# Mutating a minibinder against a bacterial carrier domain

A valine on a helix of the target, a bacterial carrier domain-containing protein, sits at the heart of this site, with nonpolar neighbors on one side and polar and acidic ones on the other. A 63-residue minibinder lays its first helix across it.

Target sequence: MITRKQSLDLVIQRLGSLALELGKPALLNADESTHLFGDAAHLDSIGLVTLIADLEQDIFNQFGKRVTLADEKAMSRLTSPFRRVGLLADYMVEVVNKV

Starting binder: HRFSREELKEIFQEMLAILRGRYSGKNPYYYQPLSPEDKEKLRKLRESLSEEDIKELKRILGI

Structure prediction before any mutation:
């Protein structure tokens, strides 16, 4: 089981690491409302897949669960989990806590 | 256009698979740097996407 706080902390921590690696200061000190993907100040397609892969591994390392965050379920949702930090954190709670 | 919606999803998944592969090493807490081969494959996948392909990929991702 993962709490929302644990999920949010994972996303923010990984996003901060990527922000340093990619030189994206808008992604340092992110919060729930921070956009993940979009313009030059945010992640591009490679940055987004990097974040997803890193988070999937973080979940396995910390909770022992192999999850897939970017599948047809994620892409078919009315509200995209890839739009904002908080939405991704909510989706991760849902995915991890579901059997 | 050159790539269909399904082909764009496959390209996205292929990029993701390359990045997932960084964790196939002995230490699950550290990723390995991308090999020159994987870097080139990733670069080619990204370059294959037109501006219109990127726009449609954003729609697929809901962003």
């Amino acid at each position: 089981m993962i709490t929302r706080k644990q999920s949010l902390d994972l996303v923010i921590q990984r996003l901060g690491s990527l922000a340093l690696e990619l030189g994206k200061p808008a992604l340092l000190n992110a919060d729930e409302s921070t956009h993940l993907f979009g313009d030059a100040a945010h992640l591009d397609s490679i940055g987004l897949v990097t974040l997803i892969a890193d988070l999937e591994q973080d979940i396995f390392n910390q909770f022992g669960k192999r999850v897939t965050l970017a599948d047809e379920k994620a892409m078919s949702r009315l509200t995209s989990p890839f739009r904002r930090v908080g939405l991704l954190a909510d989706y991760m709670v849902e995915v991890v806590n579901k059997v | 256009h050159r790539f269909s919606r399904e082909e764009l999803k496959e390209i996205f998944q292929e990029m993701l698979a390359i990045l997932r592969g960084r964790y196939s090493g002995k230490n699950p807490y550290y990723y390995q740097p991308l090999s020159p081969e994987d870097k080139e494959k990733l670069r080619k996948l990204r370059e294959s996407l037109s501006e219109e392909d990127i726009k449609e990929l954003k729609r697929i991702l809901g962003i």

All structures are computed, and each mutation's effect is inferred from a model's assessment of the interface rather than measured. Each design is compared with the baseline, the best design so far.

## Arg22 to Lys, Pro28 to Ala

This pair is predicted to impair binding. In helix 1, Lys22 keeps the salt bridge to target Asp54. In the following loop, Ala28 loses proline's backbone hydrogen bonds to target Gln57 and Asn61, perhaps because the loop is less rigid.

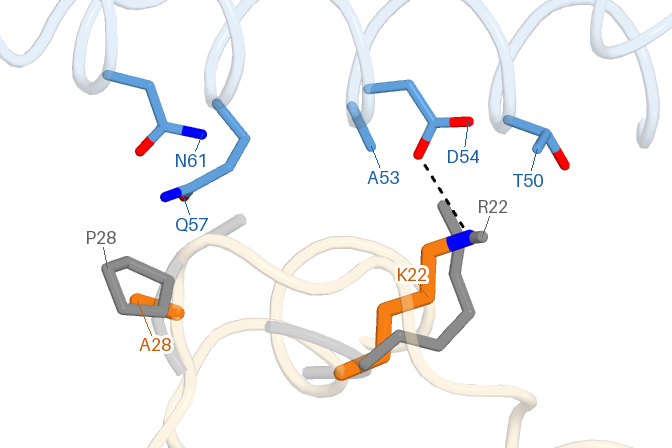
Pro28 to Ala and Arg22 to Lys near target Asp54, Gln57 and Asn61, with old side chains gray, new ones orange and target residues blue. Dashes in these pictures mark polar contacts in a single prediction; the description keeps to bonds found in a majority of the models.

## Met15 to Arg, Leu19 to Ile, Tyr23 to Gln

These helix 1 mutations are expected to reduce affinity sharply. The original residues cover target Val49, Thr50, Asp54 and Gln57. The model cannot place the mutant reliably, so its contacts offer no explanation.

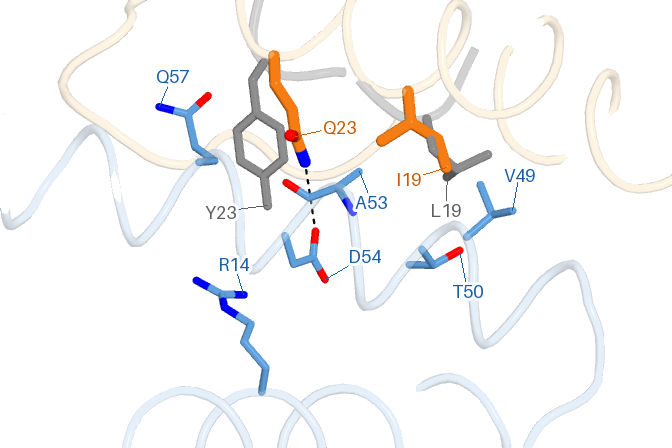
Tyr23 to Gln and Leu19 to Ile near target Val49, Thr50, Asp54 and Gln57.

## Leu49 to Met, Lys58 to Tyr, Ile63 to Asn

Together these are predicted to improve binding, and all three enter the baseline. In helix 3, Tyr58's broad ring extends contact from target Phe37 to Gly38 and Asp39. Terminal Asn63 trades packing on target Phe37, Phe82 and Arg83 for hydrogen bonds to the backbone of Leu78 and Ser80. Loop residue Met49 only grazes target Ser45. The individual contributions cannot be separated.

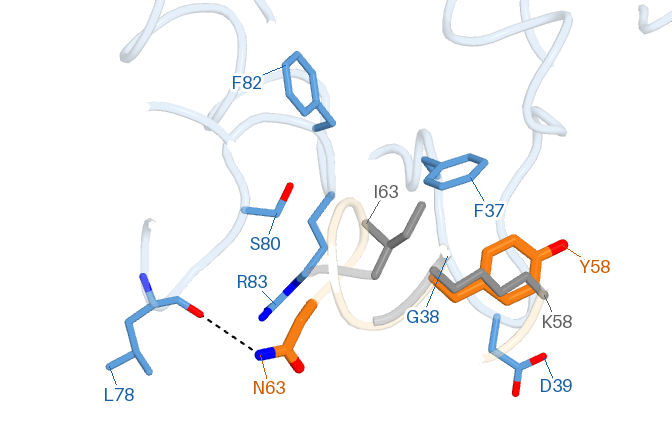
Ile63 to Asn and Lys58 to Tyr beside target Phe37, Gly38, Asp39, Leu78 and Ser80.

## Tyr29 to Phe, Leu57 to Ile

Affinity is expected to fall, and the baseline stands. Loop residue Phe29 still rests on target Asn61, and Ile57 in helix 3 on target Phe37, so the contacts leave the loss unexplained.

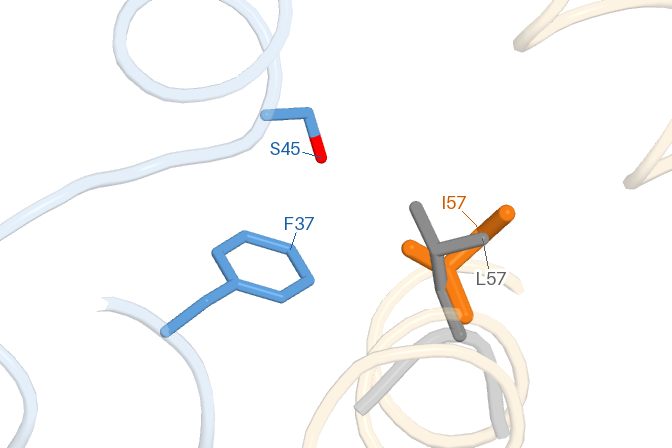
Leu57 to Ile near target Phe37 and Ser45.

## Lys26 to Pro, Pro33 to Glu

The pair is expected to enhance affinity and is carried forward. Neither loop position holds a steady target contact before or after, but binder Arg22 gains a salt bridge to target Glu21. A change in loop shape may be responsible.

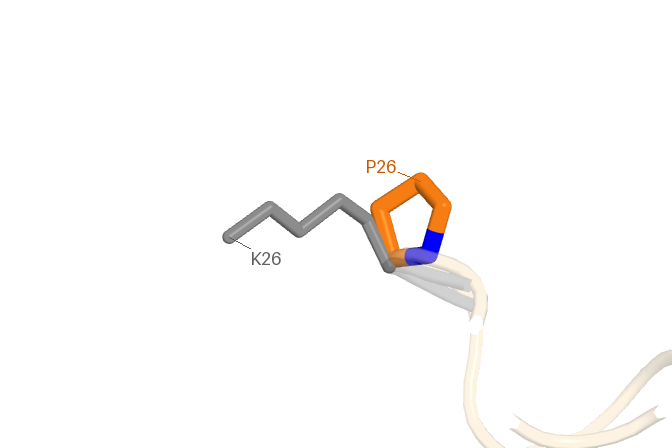
Lys26 to Pro, with no target residue close enough to draw.

## Pro28 to Val, Tyr29 to Met

Changing these loop neighbors is predicted to impair binding. Val28 loses the backbone hydrogen bonds to target Gln57 and Asn61, while Met29 gives up the ring's packing on Asn61. The loop appears to lose its hold.

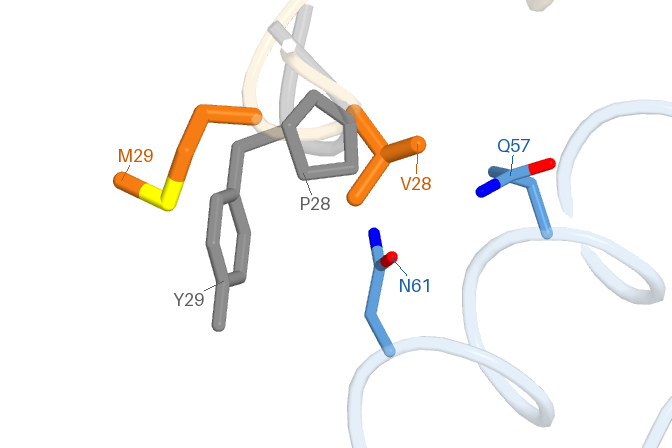
Pro28 to Val and Tyr29 to Met near target Gln57 and Asn61.

## Leu19 to Ala, Arg22 to Phe

A large drop in affinity is expected from this helix 1 pair. The short Ala19 still touches target Val49 but no longer reaches Thr50. Uncharged Phe22 cannot replace arginine's salt bridges to target Glu21 and Asp54.

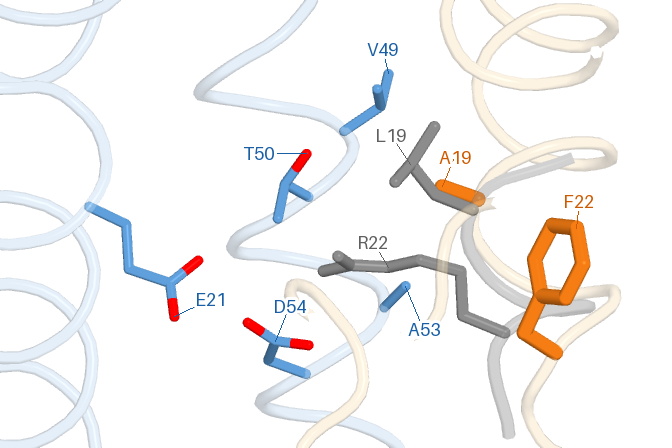
Leu19 to Ala and Arg22 to Phe near target Glu21, Val49, Thr50 and Asp54.

## Lys9 to Arg, Met15 to Lys, Asn63 to Glu

This design is predicted to impair binding severely. In helix 1, Arg9 keeps target Met75 but loses the salt bridge to Glu72. Lys15 hydrogen-bonds to target Ser45, yet brings a charge beside nonpolar Ile46 and Val49, probably at a cost. Glu63 loses the terminal hydrogen bonds to the target backbone.

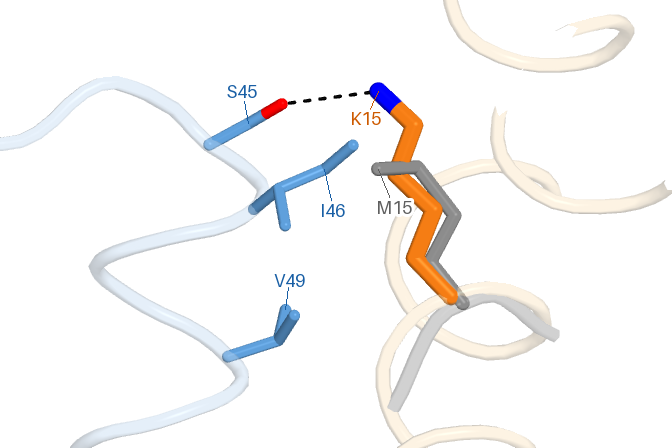
Met15 to Lys beside target Ser45, Ile46 and Val49.

## Arg20 to Lys, Tyr23 to Phe

These conservative helix 1 mutations are expected to reduce affinity. The shorter Lys20 loses the salt bridge to target Glu56. Phe23, lacking a hydroxyl, drops the hydrogen bond to target Asp54 and lies against Ala53 and Gln57.

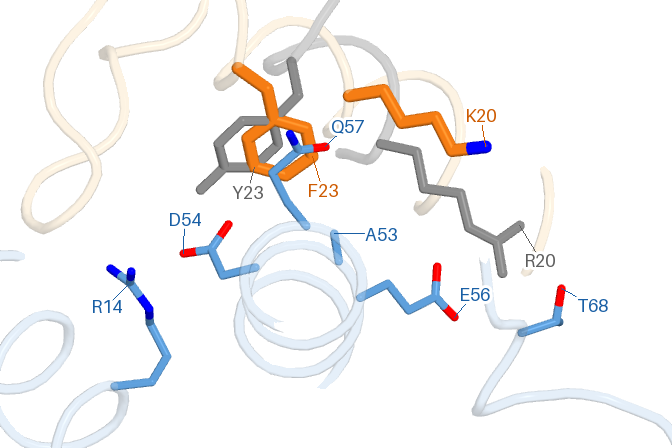
Tyr23 to Phe and Arg20 to Lys near target Ala53, Asp54, Glu56 and Gln57.

## Arg2 to Pro, Glu51 to Ala

Binding is predicted to improve, and both mutations join the baseline. Neither position, in the opening loop and helix 3 respectively, contacts the target steadily before or after. The contacts do not account for the gain.

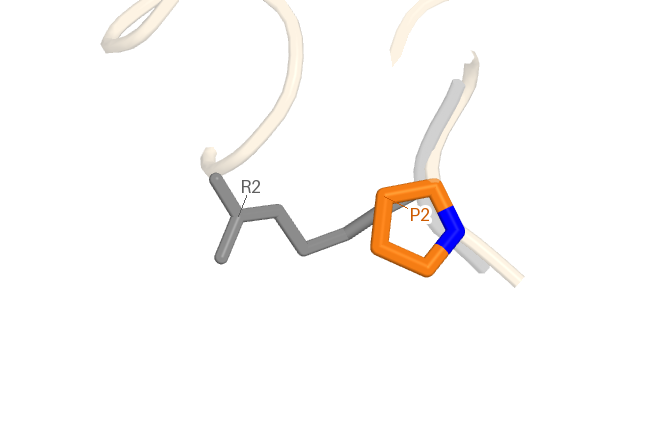
Arg2 to Pro, with no target residue near enough to show.

## Met15 to His, Asn63 to Gln

The combination is expected to reduce affinity greatly. His15, stiffer and more polar than methionine, keeps target Val49 but leaves Ser45 and Ile46. Gln63, one carbon longer than asparagine, loses the hydrogen bonds to target Leu78 and Ser80.

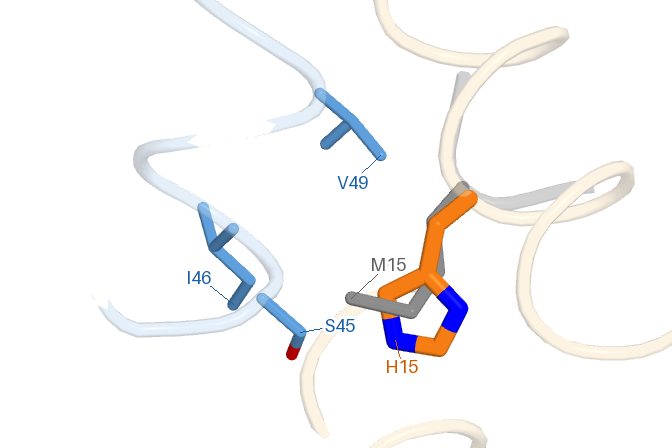
Met15 to His near target Ser45, Ile46 and Val49.

## Leu16 to Val, Pro28 to Thr

Here the mutations are predicted to impair binding. In helix 1, the smaller Val16 retains target Val49 and Ile52 but misses Ala53, and neighboring Met15 slips off target Ser45 and Ile46. Thr28 hydrogen-bonds to target Asn61 but loses the bond to Gln57.

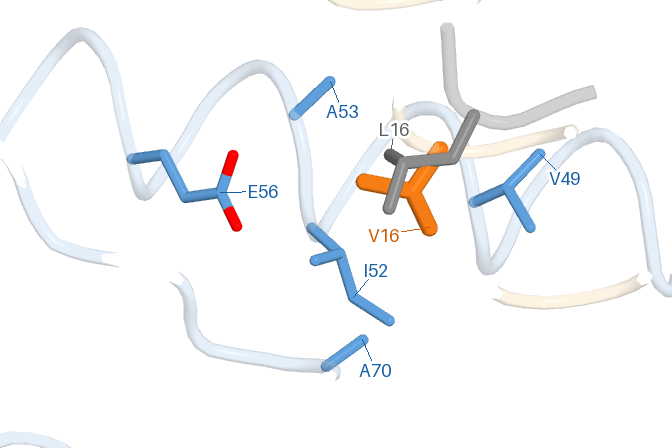
Leu16 to Val beside target Val49, Ile52 and Ala53.

## Met15 to Asn, Ile60 to Leu

Expected affinity falls steeply with this pair. Asn15 loses target Ser45 and sets a polar amide against Ile46 and Val49, likely a poor match. In helix 3, Leu60 lacks isoleucine's contact with target Met75.

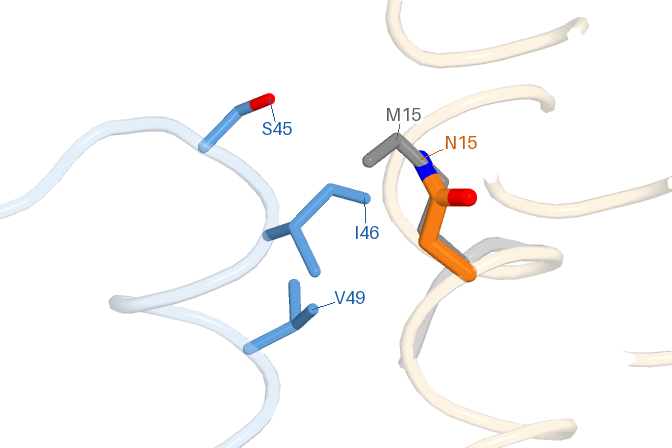
Met15 to Asn near target Ser45, Ile46 and Val49.

## Pro28 to His, Tyr58 to Ser

These mutations are predicted to impair binding. His28 keeps the backbone hydrogen bond to target Gln57 but not to Asn61. Little Ser58 only brushes target Phe37 and Gly38, which tyrosine covered, and binder Leu57 and Ile60 lose their packing too.

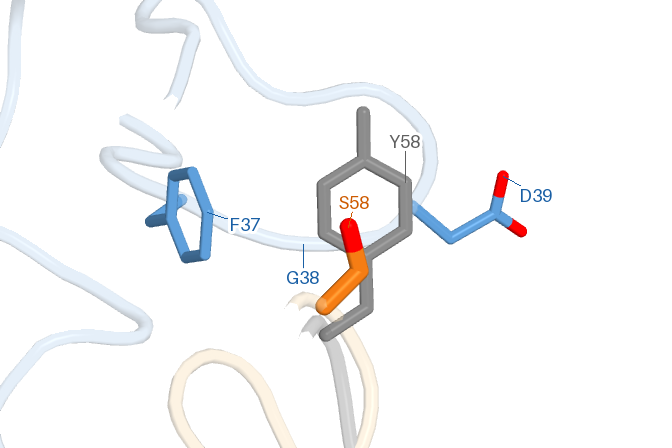
Tyr58 to Ser near target Phe37, Gly38 and Asp39.

## Tyr23 to Phe, Tyr31 to Lys

Binding is predicted to stay about the same, so the baseline is kept. Phe23 loses the hydrogen bond to target Asp54 but still packs on Asp54 and Gln57. Loop residue Lys31 trades a hydrogen bond to target Glu21 for salt bridges to Glu21 and Asp54, though it approaches the like charge of target Arg14, and binder Arg22 loses Glu21. Gains and losses may cancel.

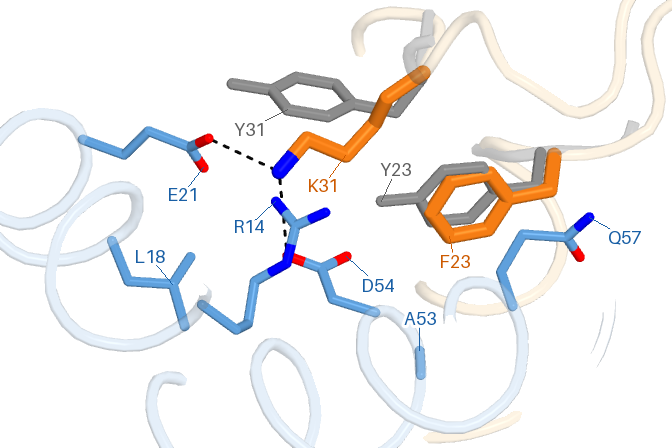
Tyr23 to Phe and Tyr31 to Lys near target Arg14, Glu21, Asp54 and Gln57.

## Leu19 to Arg, Asn63 to Ser

This pair is expected to reduce affinity substantially. Arg19 keeps leucine's packing on target Val49 and Thr50 and adds a hydrogen bond to Thr50, but burying its charge may be costly. Ser63 retains the backbone bond to target Ser80 and loses the bond to Leu78.

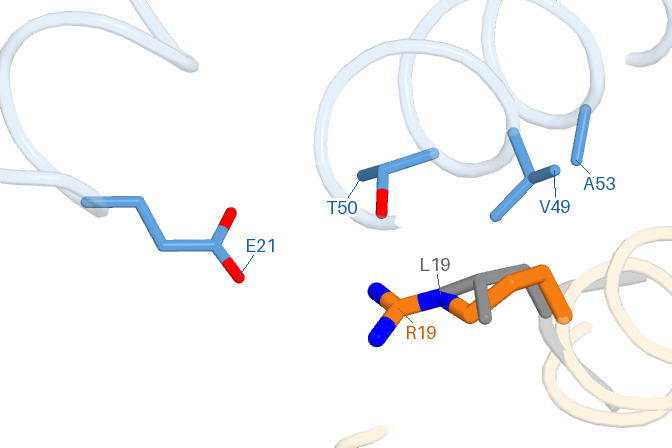
Leu19 to Arg beside target Val49 and Thr50.

## What this target wants

The best design combines Arg2 to Pro, Lys26 to Pro, Pro33 to Glu, Leu49 to Met, Glu51 to Ala, Lys58 to Tyr and Ile63 to Asn. It is predicted to bind far better than the start, with a confidently modelled interface.

Final binder: HPFSREELKEIFQEMLAILRGRYSGPNPYYYQELSPEDKEKLRKLRESMSAEDIKELYRILGN

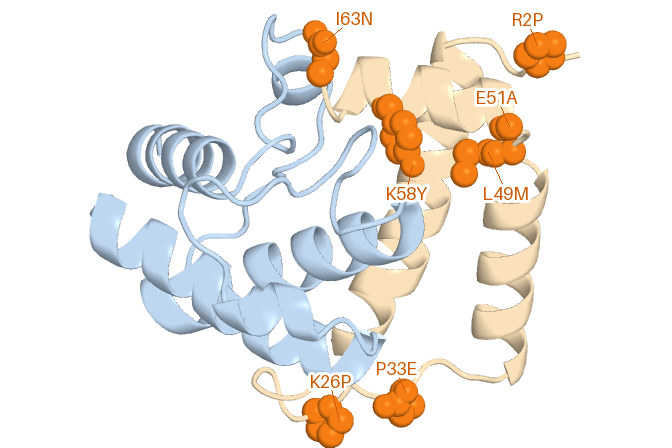
The final complex, with the target pale blue, the binder pale orange and side chains that differ from the start as orange spheres.

Because mutations came in groups, lessons about single positions remain inferences. The predictions favor nonpolar binder residues Phe12, Met15, Leu16 and Leu19 around target Val49. Around this core, they favor Lys9 facing target Glu72, Arg20 facing Glu56, Arg22 facing Glu21 and Asp54, and an aromatic ring at binder position 23, whose hydroxyl may be dispensable.

At the edges, they favor binder Pro28 and Tyr29 against target Asn61, Leu57 and Tyr58 over target Phe37, Ile60 and Leu61 on target Met75, and Asn63 bonding to the backbone of the target's Leu78–Ser80 loop.

They argue against polar or charged residues at binder positions 15 and 19, smaller ones at 16, 19 and 58, and replacing Pro28 or Asn63, even where the substitute makes a hydrogen bond of its own.